# Nanobody design against a Malvaceae TF-B3 domain-containing protein

The target is a TF-B3 domain-containing protein from Malvaceae, possibly a single domain of it.

Target sequence: MENSGARNKKIKAEHDDINDPWCIKKKLCQSDISGGLSRLLLGSDCVESHILPFWNDDQIAKIKEGLPVTVLDCNTMTEHEMVFKKWNNGANVLMKNWVNDFVKRRELKLGDEIGLFWDNHCSIFKFAVLDQAAS

Starting nanobody (VHH, 116 residues): QVQLQESGGGLVQPGGSLRLSCAASGDISSINDVGWYRQSPGKQRELVATILGSGFVLHVYSVKGRFTISRENAKNAWYLQMNSLKPEDTGVYYCHAYRRRPRGSWGQGTQVTVSS

Structure prediction before any mutation:
Amino acid sequence: MENSGARNKKIKAEHDDINDPWCIKKKLCQSDISGGLSRLLLGSDCVESHILPFWNDDQIAKIKEGLPVTVLDCNTMTEHEMVFKKWNNGANVLMKNWVNDFVKRRELKLGDEIGLFWDNHCSIFKFAVLDQAAS
Amino acid sequence: QVQLQESGGGLVQPGGSLRLSCAASGDISSINDVGWYRQSPGKQRELVATILGSGFVLHVYSVKGRFTISRENAKNAWYLQMNSLKPEDTGVYYCHAYRRRPRGSWGQGTQVTVSS
């Protein structure tokens, strides 16, 4: 009787199954929500396969120190300035303003699923909350 | 410059349906993502649904299952099919073509009124 979440997932899944652009899909963990780190950790497989191949030598040269990027929140259609960085341990992150512009502004919680991809046509990242965790 | 024109609004009873249209003209090659927004009296304009260039649709929870956004590339047009309308859906509906340079383009809006 109370299967509204399953029905909503079925309706959304039908739309999501066609031309799904979200190469990064991530359920947020505690370190993504914590204000002290102010970063979103990205999966290396998608970064190497679906992001870095589109960047020129100048952009690649900057990822160690931090590449300025624009991120469009597609749920609100607002642009946010951030930094893509590859840390010395190989981790790929979006940082600068992550907590203020996303976690706080969107009230993101542990277990929320977000999507991210690089749109080479617009030369920006695109972000969305794809599924909200049960509170 | 991209120019957007909405149409299809009107007065409808609760439970009724309307189909909004958004037609684009001008420099349409730069349009990728299109969103529908609504503005109720005394409130800020809020996003209702977006269709990305890929065809992927995002929508707010309150319209899930009731509204369907689509596009018709041959006519440079986007549509919002609104079913099971409720009084809280009343407002002026706008389409918006996302752009980085300059700021995105807005239509002039079409009034939707859901009332007995």

The site spans strands and loops. The nanobody's CDR2 starts against target P21, W22 and C74, and its CDR3 against target L72, M77, E79 and I124. Numbering is sequential along each chain, rather than by an antibody scheme.

Every structure and binding outcome here comes from computation, not experiment. Each round mutates the baseline, the best binder so far.

## Round 1: L to S at position 52, R to N at position 100

Binder L52 packs on target W22 and C74. Binder R100 hydrogen-bonds to target T70 and the backbone of C122 and S123, and touches I124. Judged against the baseline, the variant's predicted hold is far looser. No reliable pose emerges. Both replacements are shorter and probably give up contacts, but their effects cannot be separated.

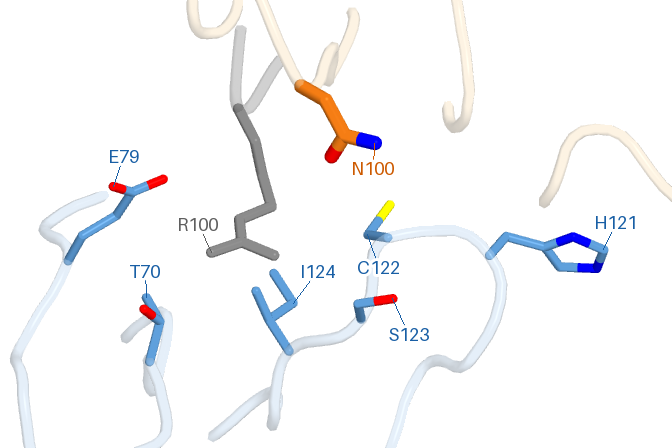
R to N at position 100 near target T70, C122, S123 and I124, with the old side chain gray, the new one orange and target residues blue. Dashes in these pictures mark polar contacts in a single prediction; some don't hold up in repeat predictions, and the text doesn't count them.

## Round 2: L to M at position 52

Binder L52 again starts against target W22 and C74. The methionine variant ranks below the baseline for predicted binding. M52 keeps target W22 and reaches F117 and K126, but leaves C74. The pose shifts and binder L58 loses target C74 and A128, so the flexible chain may seat CDR2 less well.

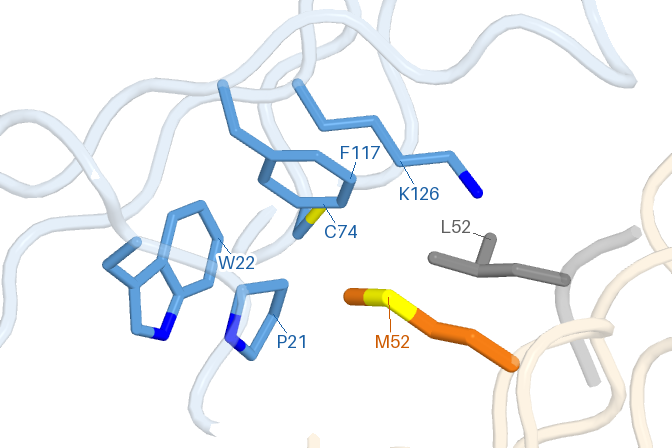
L to M at position 52, near target W22, C74, F117 and K126.

## Round 3: L to F at position 58

Binder L58, in CDR2, rests on target C74 and A128. With phenylalanine, we see tighter predicted binding, and this becomes the baseline. F58 covers target P21, W22 and C74, a largely nonpolar patch that plausibly suits a ring. The pose also shifts, rearranging other contacts.

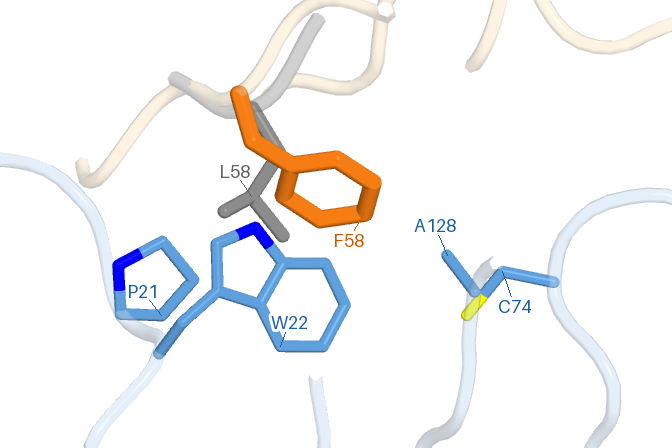
L to F at position 58 near target P21, W22, C74 and A128, with the old binder laid onto the new pose.

## Round 4: F to Y at position 56

Binder F56, in CDR2, lies against target N19 and P21. The mutation appears to compromise predicted binding severely. Y56 touches target P21 and W22 in a shifted pose, and binder N32 loses its hydrogen bond to target H121. The added hydroxyl may be hard to accommodate.

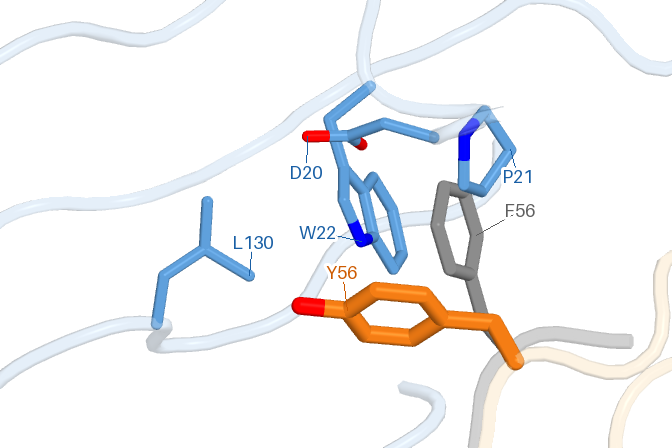
F to Y at position 56 near target D20, P21 and W22, with the old binder laid onto the new pose.

## Round 5: F to Y at position 58

Binder F58 contacts target P21, W22 and C74. With tyrosine installed, the nanobody is predicted to be a much poorer binder. Y58 loses target C74, and binder R100 trades its salt bridge with target E79 for a hydrogen bond to T70. Either change could contribute.

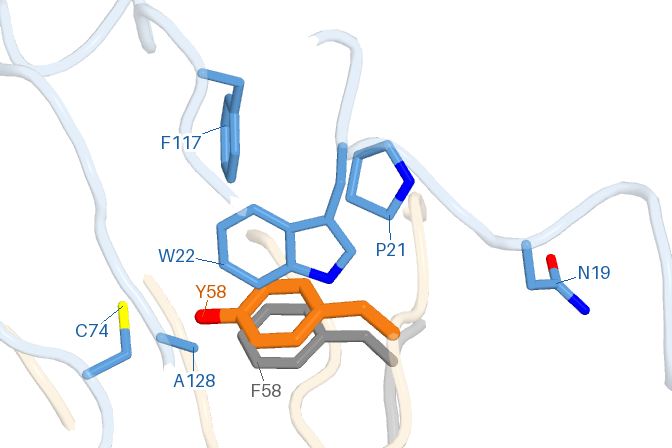
F to Y at position 58, near target P21, W22 and C74.

## Round 6: L to F at position 52

Binder L52 now touches target P21 and F117. The variant's computed binding is stronger than the baseline's, so the mutation is kept. F52 retains both contacts and adds target W22, C74 and K126, probably filling the space better. Binder F58 leaves target P21 and C74 and picks up L130.

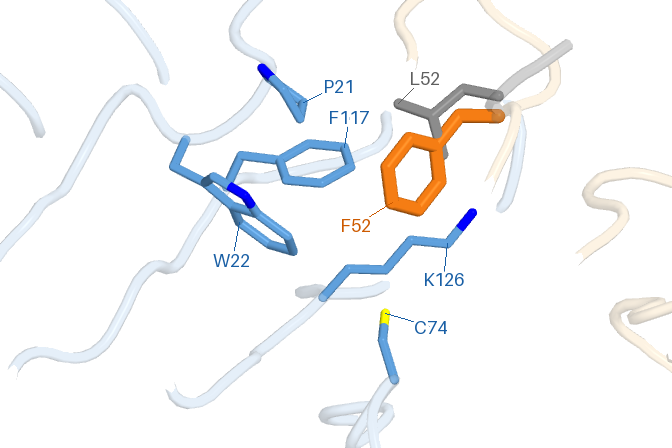
L to F at position 52, near target P21, W22, C74, F117 and K126.

## Round 7: F to Y at position 58, Y to R at position 98

Binder F58 sits on target W22 and L130. Binder Y98, in CDR3, packs on target L72, M77 and I124 and hydrogen-bonds to E79. Against the baseline, the modelled grip is much looser. Y58 adds target A128 and a hydrogen bond to the V129 backbone. R98 forms a salt bridge with target E79 but loses M77 and I124. Lost packing may outweigh the polar gains, though this round isolates neither mutation.

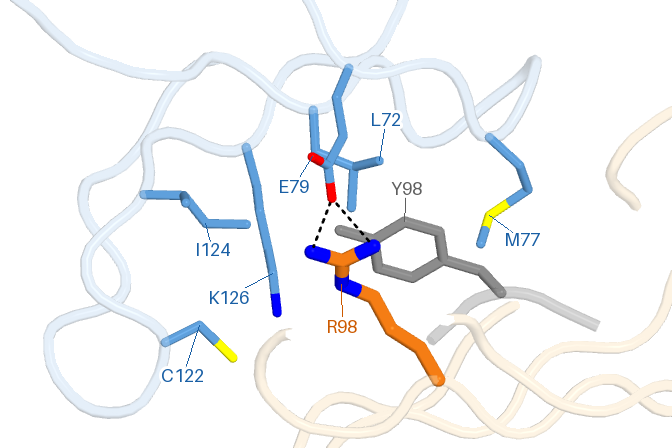
Y to R at position 98, near target L72, M77, E79 and I124.

## Round 8: N to D at position 32, V to T at position 57

Binder N32, in CDR1, touches target C122, while binder V57, in CDR2, only grazes target N19 and P21. The pair ranks about level for predicted binding, and the baseline stays. D32 adds a hydrogen bond to target H121, and T57 remains peripheral. Both swaps preserve side-chain shape, which may be why little changes.

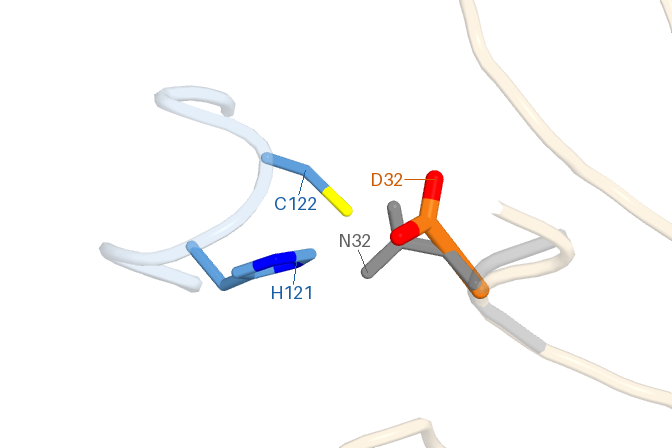
N to D at position 32, near target H121 and C122.

## Round 9: F to Y at position 56

In the current baseline, binder F56 packs only on target P21. Introducing tyrosine gives looser predicted binding. Y56 keeps target P21 and adds N19, so the contacts do not explain the drop. As in round 4, the hydroxyl may be poorly tolerated.

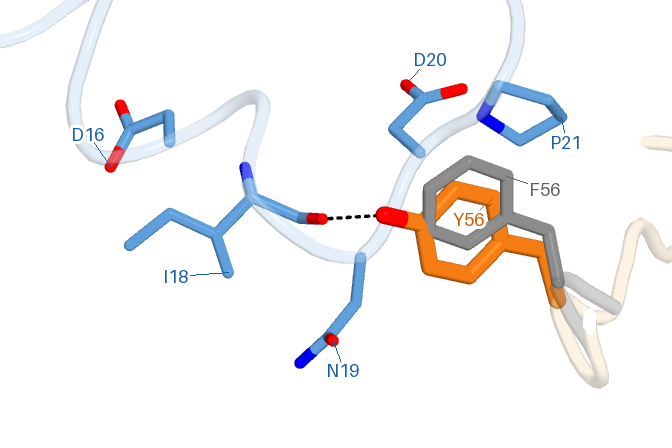
F to Y at position 56, near target N19 and P21.

## Round 10: F to W at position 52

Binder F52 spans target P21, W22, C74, F117 and K126. Tryptophan appears to weaken computed binding. W52 keeps all of these except target C74, and binder L47 loses target N75. The double ring is probably too bulky to sit as well.

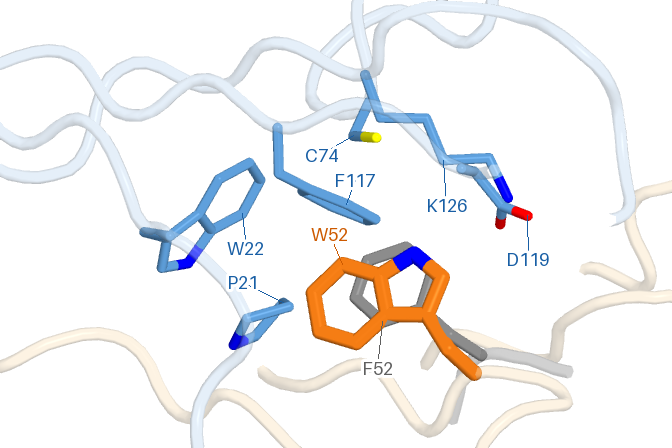
F to W at position 52, near target P21, W22, C74, F117 and K126.

## Round 11: Y to R at position 98

Binder Y98 covers target L72, M77 and I124 and hydrogen-bonds to E79. With arginine alone installed, the binder is expected to be far inferior. R98 again touches target L72 and pairs with E79, giving up M77 and I124. A salt bridge seems a poor substitute for nonpolar coverage, and this mutation could by itself account for round 7.

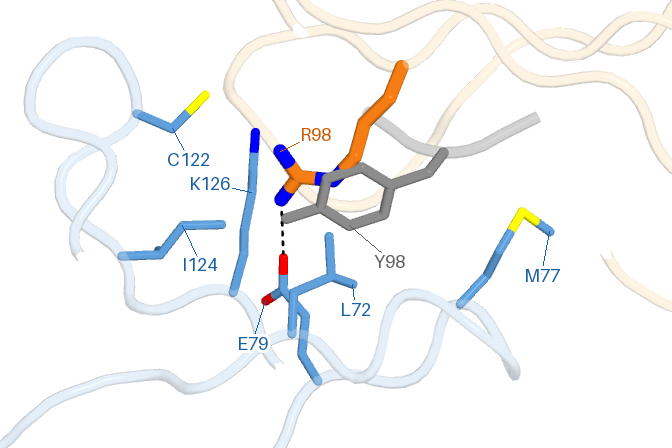
Y to R at position 98, near target L72, M77, E79 and I124.

## Round 12: Y to L at position 98

Binder Y98 has the same target partners: L72, M77, I124 and E79. The leucine variant's predicted binding is weaker than the baseline's. The pose shifts and L98 keeps only target L72. Being hydrophobic is apparently not enough without the ring's reach.

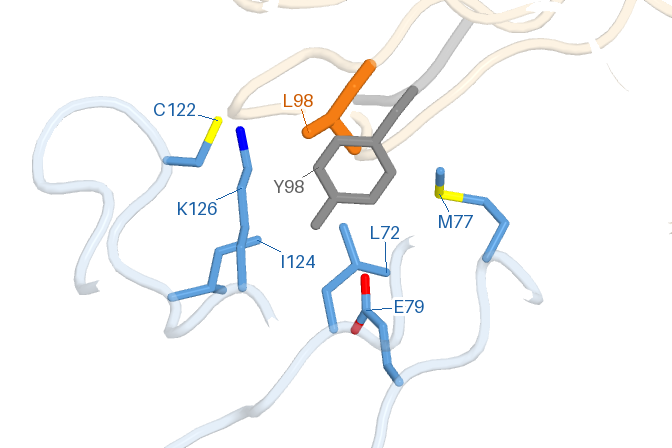
Y to L at position 98, near target L72, M77, E79 and I124.

## Round 13: F to L at position 58

Binder F58 leans on target W22 and L130. With the original leucine restored, the predicted hold is far looser than the baseline's. L58 keeps only target W22, and binder K64 comes near target K25, another positive charge. Lost packing and repulsion may both contribute.

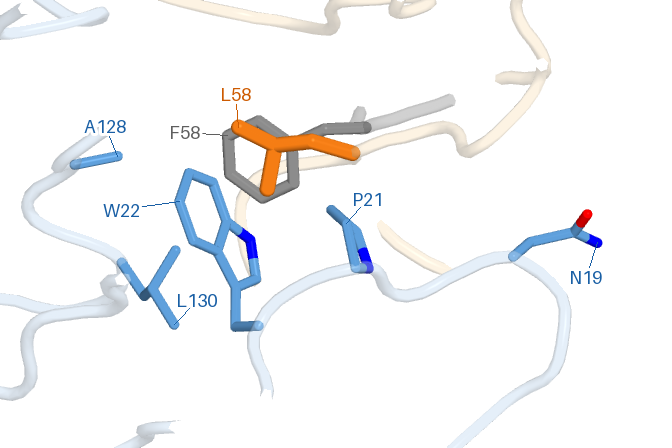
F to L at position 58, near target W22 and L130.

## Round 14: Y to I at position 98

Binder Y98 bridges target L72, M77 and I124, with its hydroxyl bonded to E79. The isoleucine variant ranks far below the baseline for predicted binding. I98 reaches only target M77. The pose shifts, bringing binder P102 against target E79 and I124 and taking binder F58 off target W22. The short, branched chain probably cannot span the patch.

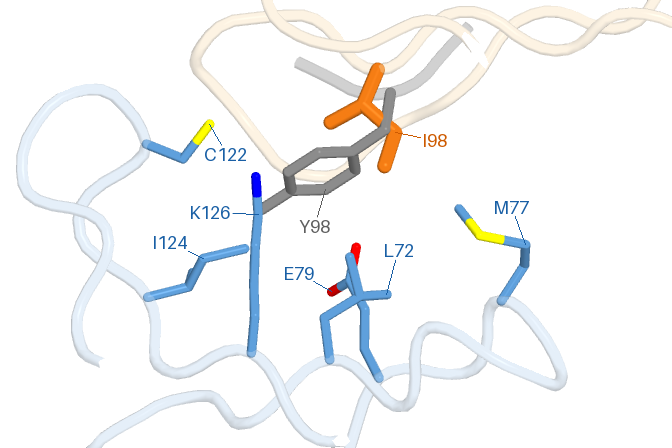
Y to I at position 98, near target L72, M77, E79 and I124.

## Round 15: F to S at position 58, P to L at position 102

Binder F58 packs on target W22 and L130, while binder P102, in CDR3, has no consistent target contact. Together the mutations give tighter predicted binding, and both enter the baseline.

S58 touches and hydrogen-bonds to target W22, while L102 makes no lasting contact. Backbone-to-backbone hydrogen bonds appear from binder V57 to target N19 and from binder Y61 to target L130. The small serine may let the backbones approach, or replacing proline may relax CDR3. Neither mutation is tested alone.

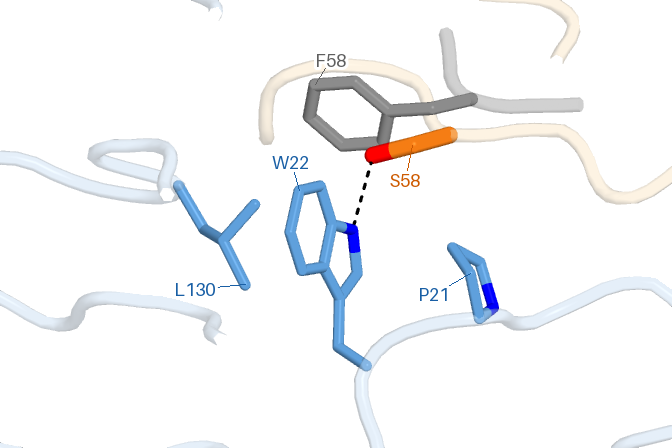
F to S at position 58, near target P21, W22 and L130.

## Round 16: V to I at position 57

Binder V57 hydrogen-bonds to target N19, backbone to backbone. The mutation appears about neutral for predicted binding and is not kept. I57 makes the same bond, which presumably depends little on the side chain.

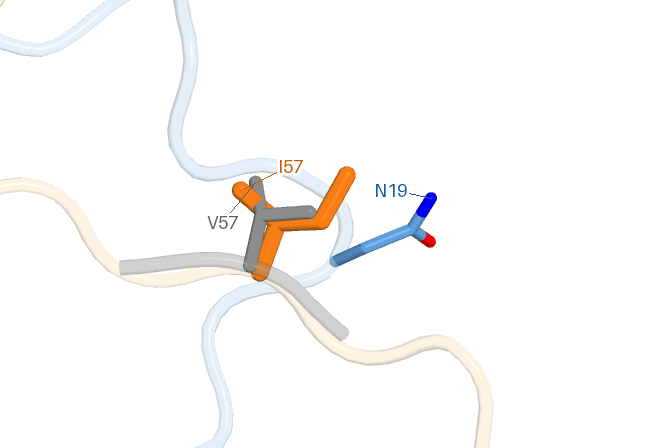
V to I at position 57, near target N19.

## Round 17: Y to W at position 98

Binder Y98 still contacts target L72, M77, I124 and E79. With tryptophan installed, the binder is predicted to be roughly equivalent, so tyrosine stays. W98 keeps the three nonpolar partners and adds target C122 and K126. This wider packing may offset losing the hydrogen bond to target E79 and binder F52's contact with target C74.

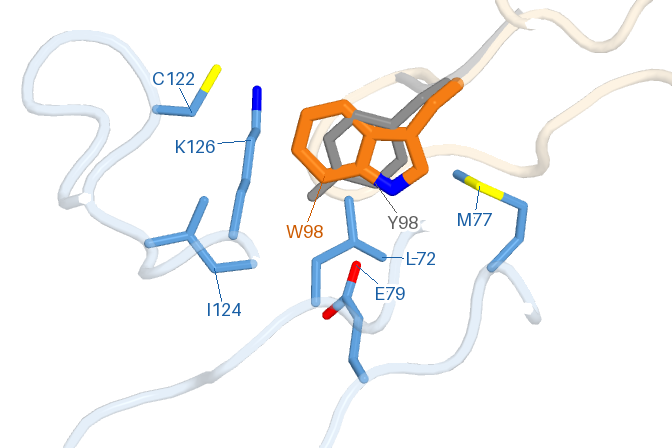
Y to W at position 98, near target L72, M77, E79, C122, I124 and K126.

## The final design

The best design comes from round 15 and carries L to F at position 52, L to S at position 58 and P to L at position 102. Its predicted binding is far better than the starting design's, and its interface is modelled with confidence.

Final sequence: QVQLQESGGGLVQPGGSLRLSCAASGDISSINDVGWYRQSPGKQRELVATIFGSGFVSHVYSVKGRFTISRENAKNAWYLQMNSLKPEDTGVYYCHAYRRRLRGSWGQGTQVTVSS

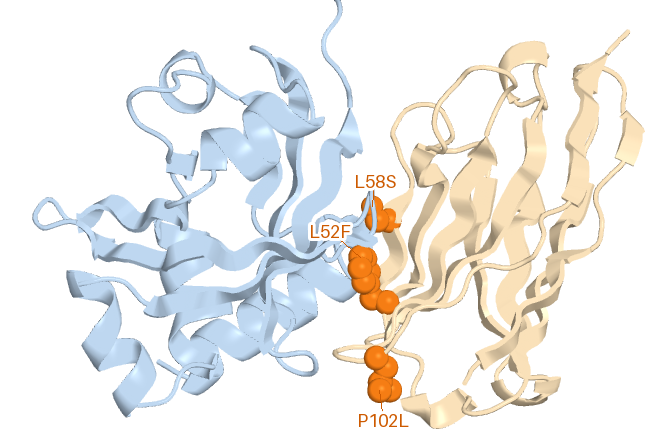
The final complex, with the target pale blue, the binder pale orange and side chains that differ from the start as orange spheres.

## What this target wants

The predictions favor two aromatic anchors on the binder. Position 52 does best with phenylalanine against target P21, W22, C74, F117 and K126, ahead of leucine, methionine and tryptophan. Position 98 needs a large ring, tyrosine or tryptophan, covering target L72, M77 and I124. Leucine, isoleucine and arginine all weaken predicted binding there, even though arginine pairs with target E79.

Beside target P21, binder position 56 favors phenylalanine over tyrosine. Position 58 has no simple size rule: phenylalanine outranks leucine and tyrosine, yet serine, together with leucine at 102, does better still, with new backbone hydrogen bonds to the target. Positions 32 and 57 seem to tolerate conservative swaps.

The final model also has salt bridges from binder D33 to target K126 and from binder R100 to target E79, though neither is tested in isolation. Above all, the predictions argue against trading aromatic coverage at the two anchors for shorter or charged side chains.